Scientist: The target is prefoldin subunit 4 from Eumalacostraca: MAGLDNISGEEDVHLTYEDQQKINQFARCNTRLEEVKEELKTKETDLHNLGDAEDEMMIALDADEKVPYLLGEVFLLKTQESAAESIGKEKESINEEIAQLKSKATDLEASMSQLKADLYAKFGNNINLEADDD

The starting binder is a nanobody, numbered sequentially along its chain: EVQLLESGGGEVQPGGSLRLSCAASGFTFSEYQMSWYRQAPGKQREWVSHIKTDGTASYAESVKGRFTISRDNAKNTLYLQMSSLRAEDTAVYYCARAQIGIGGIKYVWGQGTLVTVKP

Backbone model:
Amino acid sequence: MAGLDNISGEEDVHLTYEDQQKINQFARCNTRLEEVKEELKTKETDLHNLGDAEDEMMIALDADEKVPYLLGEVFLLKTQESAAESIGKEKESINEEIAQLKSKATDLEASMSQLKADLYAKFGNNINLEADDD
Amino acid sequence: EVQLLESGGGEVQPGGSLRLSCAASGFTFSEYQMSWYRQAPGKQREWVSHIKTDGTASYAESVKGRFTISRDNAKNTLYLQMSSLRAEDTAVYYCARAQIGIGGIKYVWGQGTLVTVKP
Repeated sequence: MAGLDNISGEEDVHLTYEDQQKINQFARCNTRLEEVKEELKTKETDLHNLGDAEDEMMIALDADEKVPYLLGEVFLLKTQESAAESIGKEKESINEEIAQLKSKATDLEASMSQLKADLYAKFGNNINLEADDD
Repeated sequence: EVQLLESGGGEVQPGGSLRLSCAASGFTFSEYQMSWYRQAPGKQREWVSHIKTDGTASYAESVKGRFTISRDNAKNTLYLQMSSLRAEDTAVYYCARAQIGIGGIKYVWGQGTLVTVKP
């Protein structure tokens, strides 16, 4: 944090209100982008795990065997056909979420790039937005 | 380690002149914008002057026309030429490098050099 500022800000290098708003927005975008990236990692893991479960079910089971399918905290017995349909719908839902998260990440990166360009043009090497996150 | 060391302060009569120097080390001086600040007793530290890497200078209204900021990148030294000094210029003068980041502004300050304009 800026420490004790016995400083009257008036000129190009001083942090104006507008400049502070841009830095704060960059920080918010950066935090949100990290959240989106973690969410993407989780969703991609979920998708991989569903694919593994689907493969295991198709290898290990006869066509008419029922499998336990977890819904919340309750197992339901499903035919292999019904379980495969449910997994397919869940995979489709996860893929849609992944697409939305990737689109959001792209939008955040574009906003951050524009804010960075504006701030670096004004402050040169005296600004470093590549520092450790917070 | 980034260090700034001011010198050149002293006592002077109204209307007199002084030249302050700031020796910079621990960073590539030529690539950073630099500033002078001052702090009178009991008052907030206030911005005095700023110089960009290309030599473009700006000044607080209270010193415009009387103070000249300059830099010698080969010597890693920042200067403040003060003329037509007034009693209200009495203060500790600080060389500063601002570094702006996501967490806000950090300043690297020197120790300061005292300028006293005696009535």

Colleague: All the structures and outcomes we discuss are a model's predictions, plausible but not verified by measurement.

Scientist: Hypothetically, would Q33Y in the binder's CDR1 make binding worse or better?

Colleague: Neither, by prediction, so the starting design stays. Like glutamine, tyrosine rests against target Asn126 and hydrogen-bonds to it through the backbone, which needs no particular side chain. The pose shifts, and the contacts gained and lost elsewhere may cancel out.

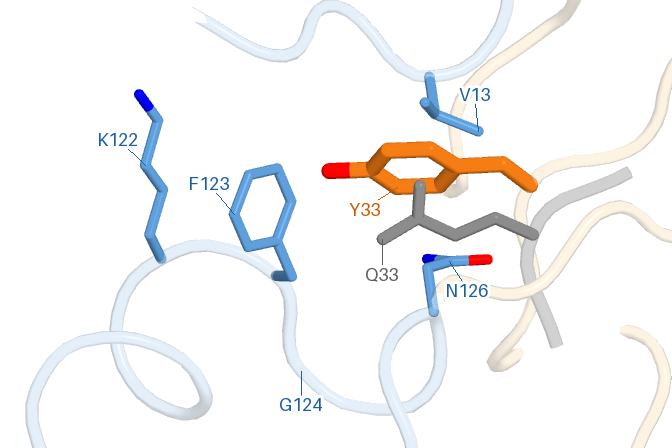
Q33Y is shown with the old side chain in grey, the new one in orange and target residues, including Phe123 and Asn126, in blue. Only one of the repeated predictions is pictured each time, with dashes for its possible hydrogen bonds; the text goes by what most predictions agree on, which may be fewer bonds.

Scientist: For Q33A with Y107F in CDR3, which way does binding move?

Colleague: Sharply downward, in the prediction. Binder Gln33 and Tyr107 originally touch target Asn126 and Ile7, respectively. The variant cannot be placed reliably, so there are no new contacts to explain the drop, and neither mutation can be singled out.

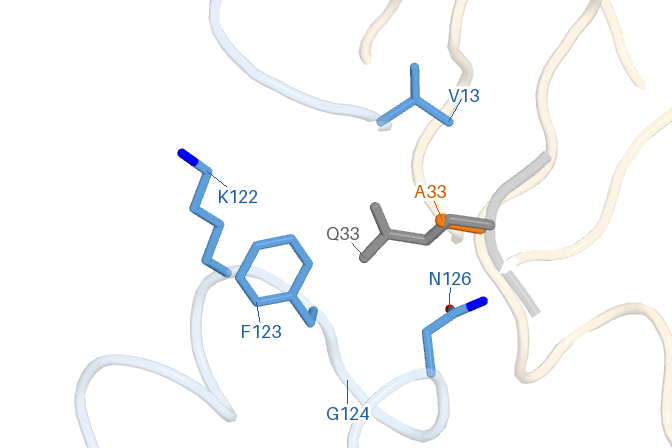
Q33A is shown near target Lys122, Phe123 and Asn126.

Scientist: Does E31A in CDR1 with I100Q in CDR3 favour binding or disfavour it?

Colleague: The pair is predicted to disfavour it. In the starting design, Glu31 hydrogen-bonds to target Asn125, and Ile100 nestles against target Ile23, Phe123 and Ile127. The new pose is uncertain, but removing a hydrogen-bonding group and putting a polar amide in a hydrophobic patch could each be costly.

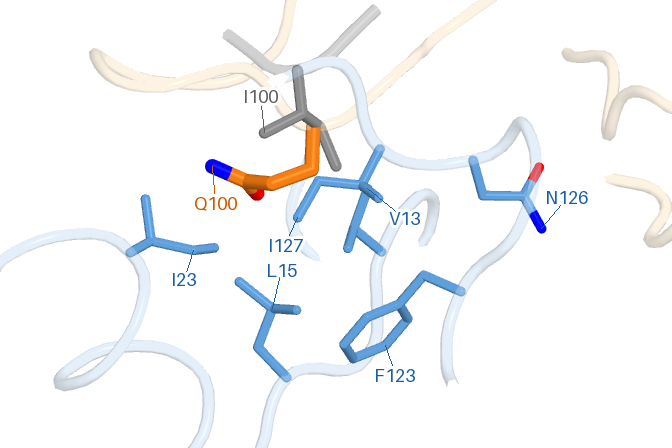
I100Q is shown among target Ile23, Phe123 and Ile127.

Scientist: Does K52Q in CDR2 with G101R in CDR3 strengthen the binder's hold?

Colleague: Yes, predicted binding strengthens, and this becomes the best design so far. Binder position 52 has no lasting target contact before or after. Gly101 only grazes the target, whereas Arg101 lies against target Asn128. Nearby, binder Gln99 gains contact with target Ile127 and Asn128, and binder Ile102 with target Leu129, though some contacts elsewhere go. Arginine may help seat the loop, but the trial does not separate the mutations.

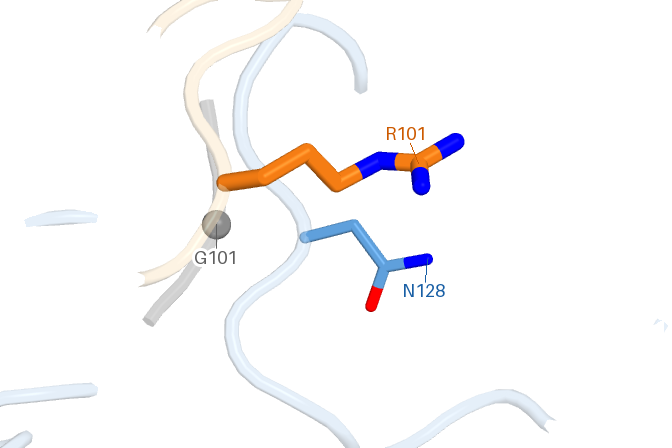
G101R is shown beside target Asn128.

Scientist: Would adding A98T in CDR3 make that design a worse binder or a better one?

Colleague: Neither, as modelled, and alanine stays. Both residues hydrogen-bond to target Asn126 through their backbone, which probably explains why the slightly larger side chain matters little.

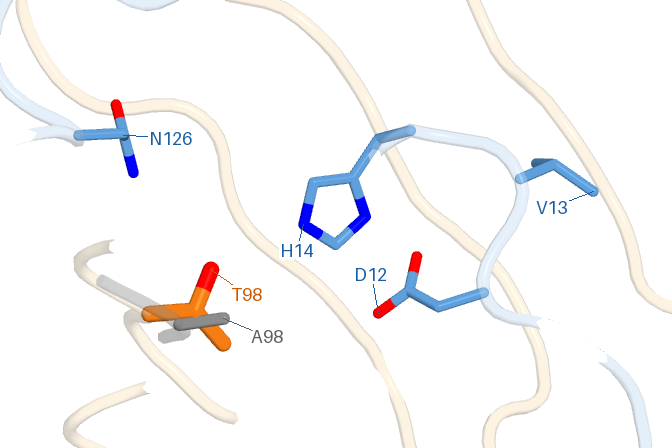
A98T is shown with target Asp12, Val13 and Asn126.

Scientist: In which direction do Q99N and I102W, both in CDR3, take binding?

Colleague: Downward: predicted binding deteriorates. Binder Gln99 hydrogen-bonds to the backbone of target Asn125 and lies along Asn126, Ile127 and Asn128, while the shorter asparagine only brushes Asn126. Tryptophan keeps isoleucine's contacts with target Phe26 and Leu129 and adds Asn30. The lost reach may outweigh that gain, or the bulky ring may itself fit poorly.

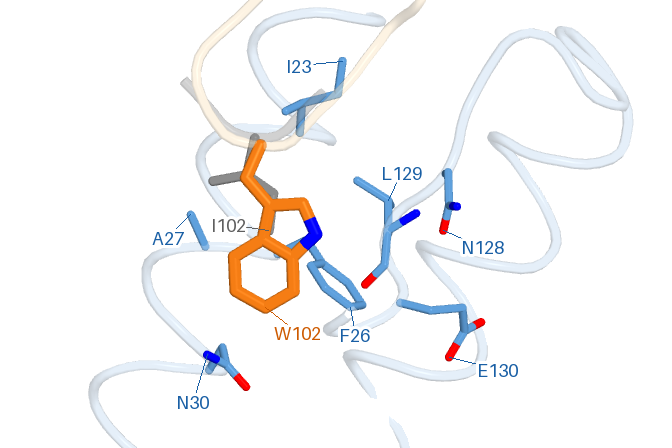
I102W is shown near target Phe26, Asn30 and Leu129.

Scientist: Is Y107P, late in CDR3, favourable or unfavourable for binding?

Colleague: Strongly unfavourable, the model suggests. Proline still touches target Ile7, as tyrosine does, but binder Gln99 loses its contacts with target Asn125, Asn126 and Ile127. Proline restricts the backbone and lacks an amide hydrogen, so it may distort other parts of the loop.

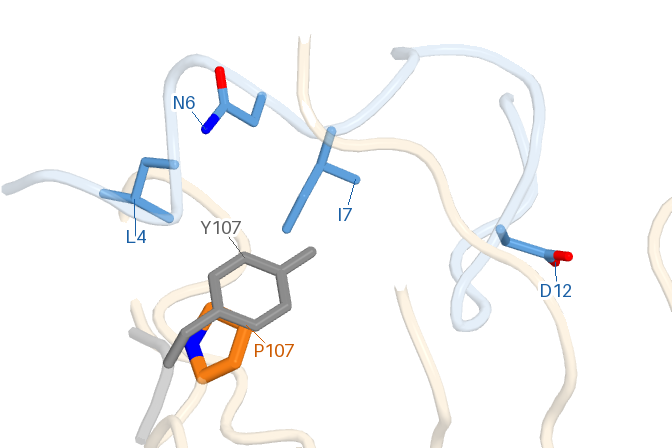
Y107P is shown with target Leu4, Asn6 and Ile7.

Scientist: Do Q99T and I102L together tighten the hold on the target?

Colleague: No, computed binding stays roughly where it is, and neither is kept. Threonine still touches target Asn126 and Ile127 but loses glutamine's hydrogen bond to Asn125 and its contact with Asn128. Leucine retains target Phe26 and Leu129 and adds Ala27. These and other exchanges may offset each other.

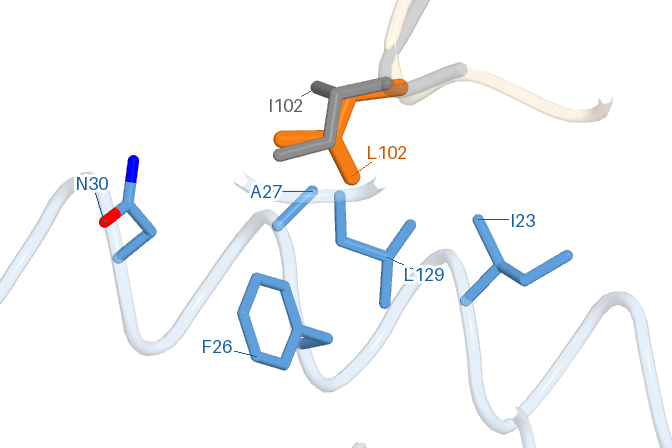
I102L is shown near target Phe26, Ala27 and Leu129.

Scientist: Would Y32H in CDR1 with R101K in CDR3 make binding worse or better?

Colleague: Far worse, by prediction. In the best design so far, Tyr32 leans on target Asn125 and Arg101 on target Asn128. The variant has no dependable pose, so the cause is unclear. Lysine preserves the positive charge, but that is not enough in this pair.

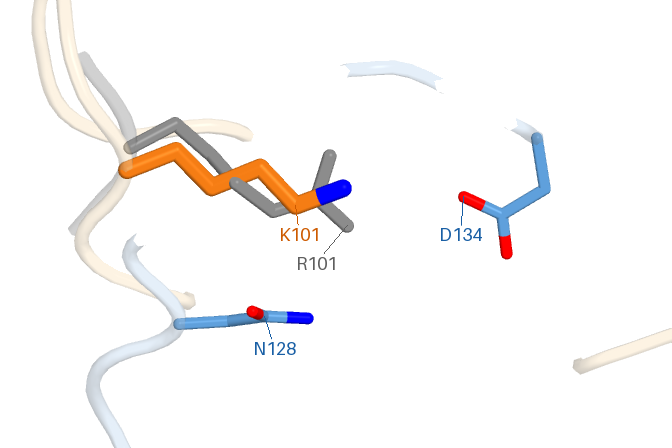
R101K is shown with target Asn128 and Asp134.

Scientist: For Q33A on its own, what is the direction of any change?

Colleague: Upward: predicted binding improves, and Q33A joins K52Q and G101R in the best design so far. Alanine gives up glutamine's packing against target Asn126 but keeps the backbone hydrogen bond. The contacts do not explain the gain. It casts suspicion on Y107F in the earlier pairing, although that trial uses a different parent design.

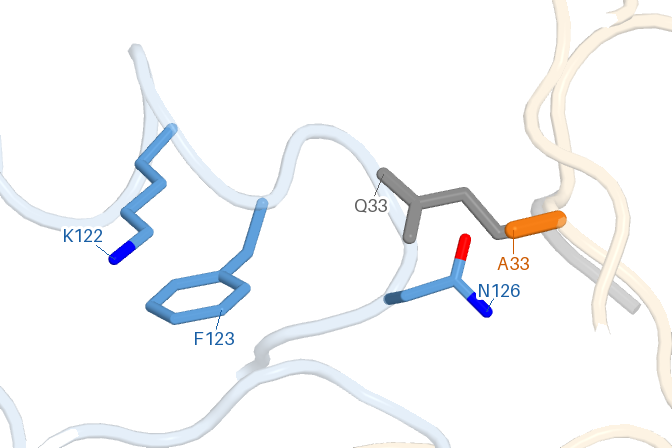
Q33A is shown beside target Lys122, Phe123 and Asn126.

Scientist: Does G104E in CDR3 work for binding or against it?

Colleague: Heavily against it, as modelled. Binder Gly104 just skims target Leu4, and no reliable pose emerges with glutamate. The loop may need glycine's flexibility or small size, or the acidic target may repel another negative charge.

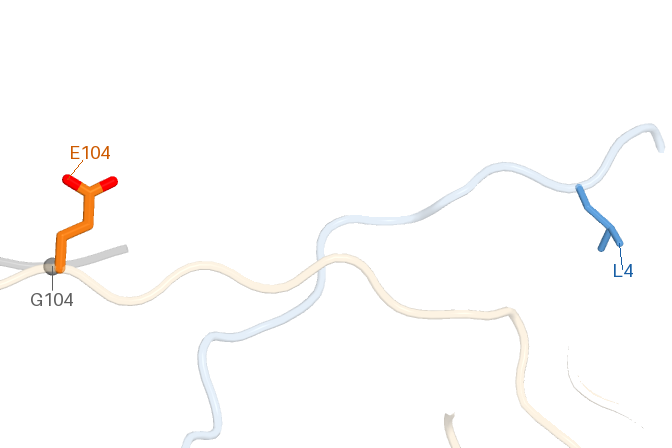
G104E is shown next to target Leu4.

Scientist: Does I100L strengthen the binder's grip?

Colleague: No, predicted binding gets much weaker. Leucine keeps isoleucine's contacts with target Val13, Phe123 and Ile127 and its backbone hydrogen bonds with Asn126 and Asn128, and even adds Leu15. The contacts therefore do not account for the loss. Perhaps isoleucine, which branches closer to the backbone, better supports the extended shape suited to backbone pairing.

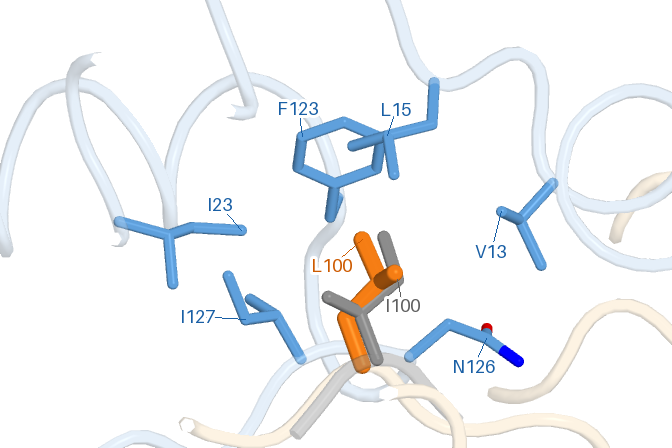
I100L is shown among target Val13, Leu15, Phe123 and Ile127.

Scientist: Hypothetically, is binding worse or better with I105Y in CDR3?

Colleague: Worse, in the prediction. Isoleucine sits against target Gly9, while tyrosine meets target Leu15 instead. The larger ring may not fit where isoleucine lies, and its new contact apparently does not compensate.

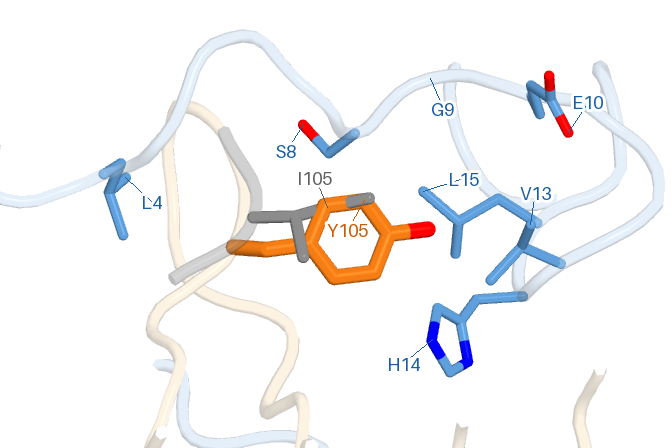
I105Y is shown with target Gly9 and Leu15.

Scientist: Which way does binding go for G103L, also in CDR3?

Colleague: Upward, by prediction, and the mutation is carried into the best design so far. Glycine scarcely reaches target Leu4, whereas leucine rests against target Met1 and Asp133. Binder Tyr107 also gains a backbone hydrogen bond to target Asp5. The added side chain plausibly gives both ends of the target chain a surface to settle on.

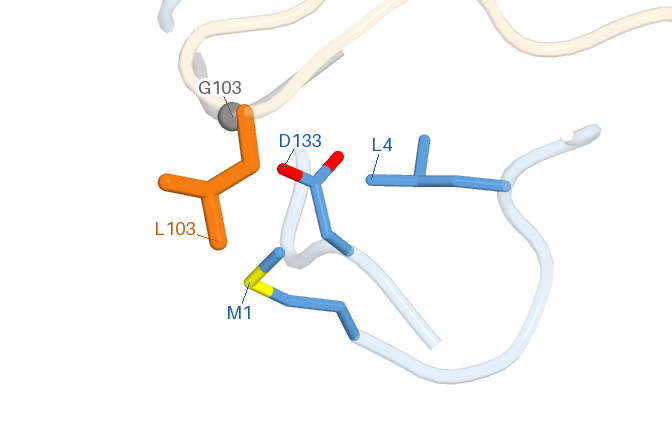
G103L is shown with target Met1, Leu4 and Asp133.

Scientist: Does Y32F in CDR1 favour binding or disfavour it?

Colleague: Neither, it seems from the model, so tyrosine stays. Either ring lies against target Asn125, suggesting that the hydroxyl contributes little.

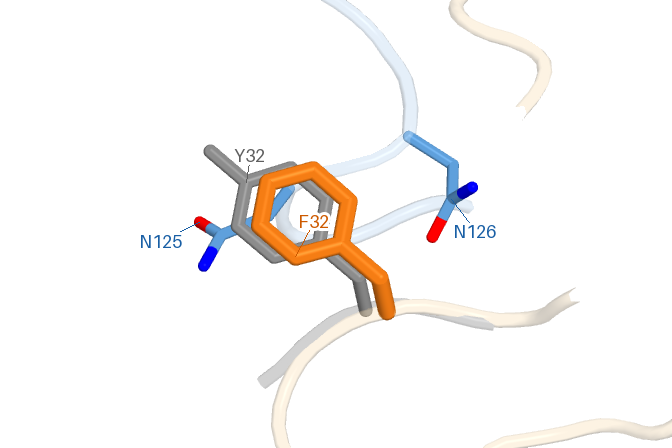
Y32F is shown beside target Asn125 and Asn126.

Scientist: Does S35K in CDR1 with I102V in CDR3 give a stronger hold?

Colleague: No, the expected hold is far weaker. Serine hydrogen-bonds to target Asp12, while lysine bonds to that residue's backbone instead. Valine keeps target Leu129 but loses Phe26. The pose shifts, and binder His50 loses its bond to the backbone of target Asp12. Crowding by lysine, poorer packing by valine, or both could be responsible.

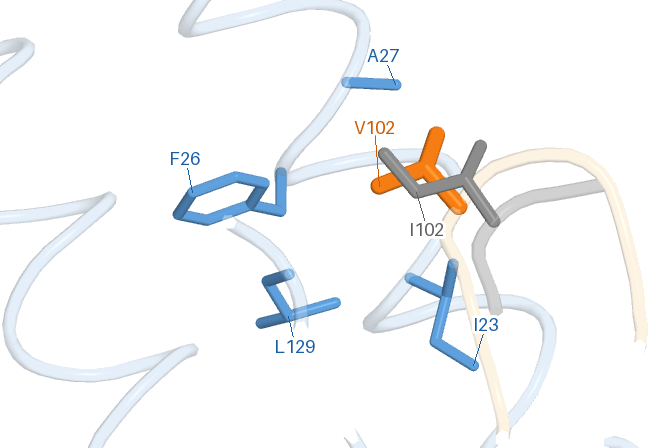
I102V is shown near target Phe26 and Leu129.

Scientist: Would E31N with S35N, both in CDR1, make binding worse or better?

Colleague: Much worse, as computed. Binder Asn31 touches target Asn125 without glutamate's hydrogen bond, and binder Asn35 trades serine's bond to target Asp12 for a faint contact. Binder Trp47 and His50 also lose hydrogen bonds to that aspartate. Disrupting this polar network is a likely cause, though neither mutation is isolated.

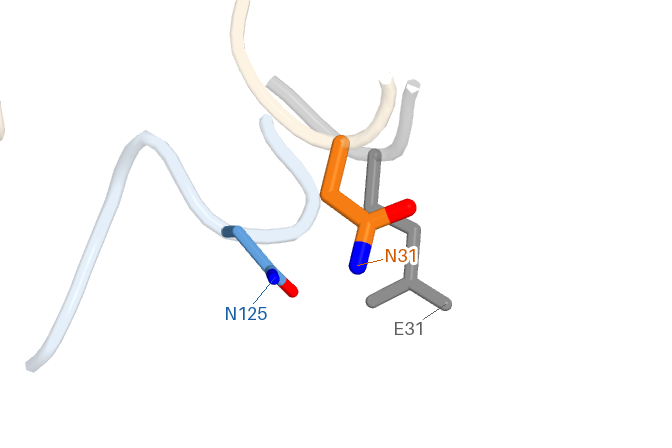
E31N is shown beside target Asn125.

Scientist: Which design comes out best overall?

Colleague: The one carrying Q33A, K52Q, G101R and G103L. It is predicted to bind far better than the start, with moderate confidence in its modelled interface. Its sequence is: EVQLLESGGGEVQPGGSLRLSCAASGFTFSEYAMSWYRQAPGKQREWVSHIQTDGTASYAESVKGRFTISRDNAKNTLYLQMSSLRAEDTAVYYCARAQIRILGIKYVWGQGTLVTVKP

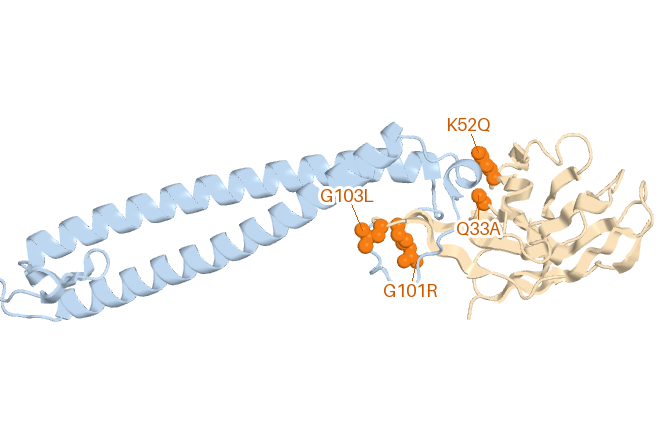
The final complex is shown with the target in pale blue, the binder in pale orange and the side chains that differ from the start as orange spheres.

Scientist: What does this target want from a binder?

Colleague: The predictions favour a CDR3 that pairs its backbone with target Asn126 and Asn128 and sets Ile100 against target Val13, Phe123 and Ile127. Around that anchor, the favoured binder has a polar Gln99 that reaches the backbone of target Asn125, and an aliphatic residue at 102 large enough to meet target Phe26. Leucine is preferred to glycine at binder position 103, and binder Arg101 and Lys106 offer positive charges to target Asp133 and Asp134.

Outside that loop, they favour a small alanine at binder position 33, with binder Glu31 and a tyrosine or phenylalanine at 32 facing target Asn125. Binder Ser35, Tyr37, Trp47 and His50 supply hydrogen bonds around target Asp12, while framework Arg45 and Trp109 cover target Ile7.

In the binder, the predictions argue against leucine at 100, glutamate at 104, tyrosine at 105 and proline at 107. Replacing Glu31 or Ser35 also looks risky, though that evidence comes only from paired mutations.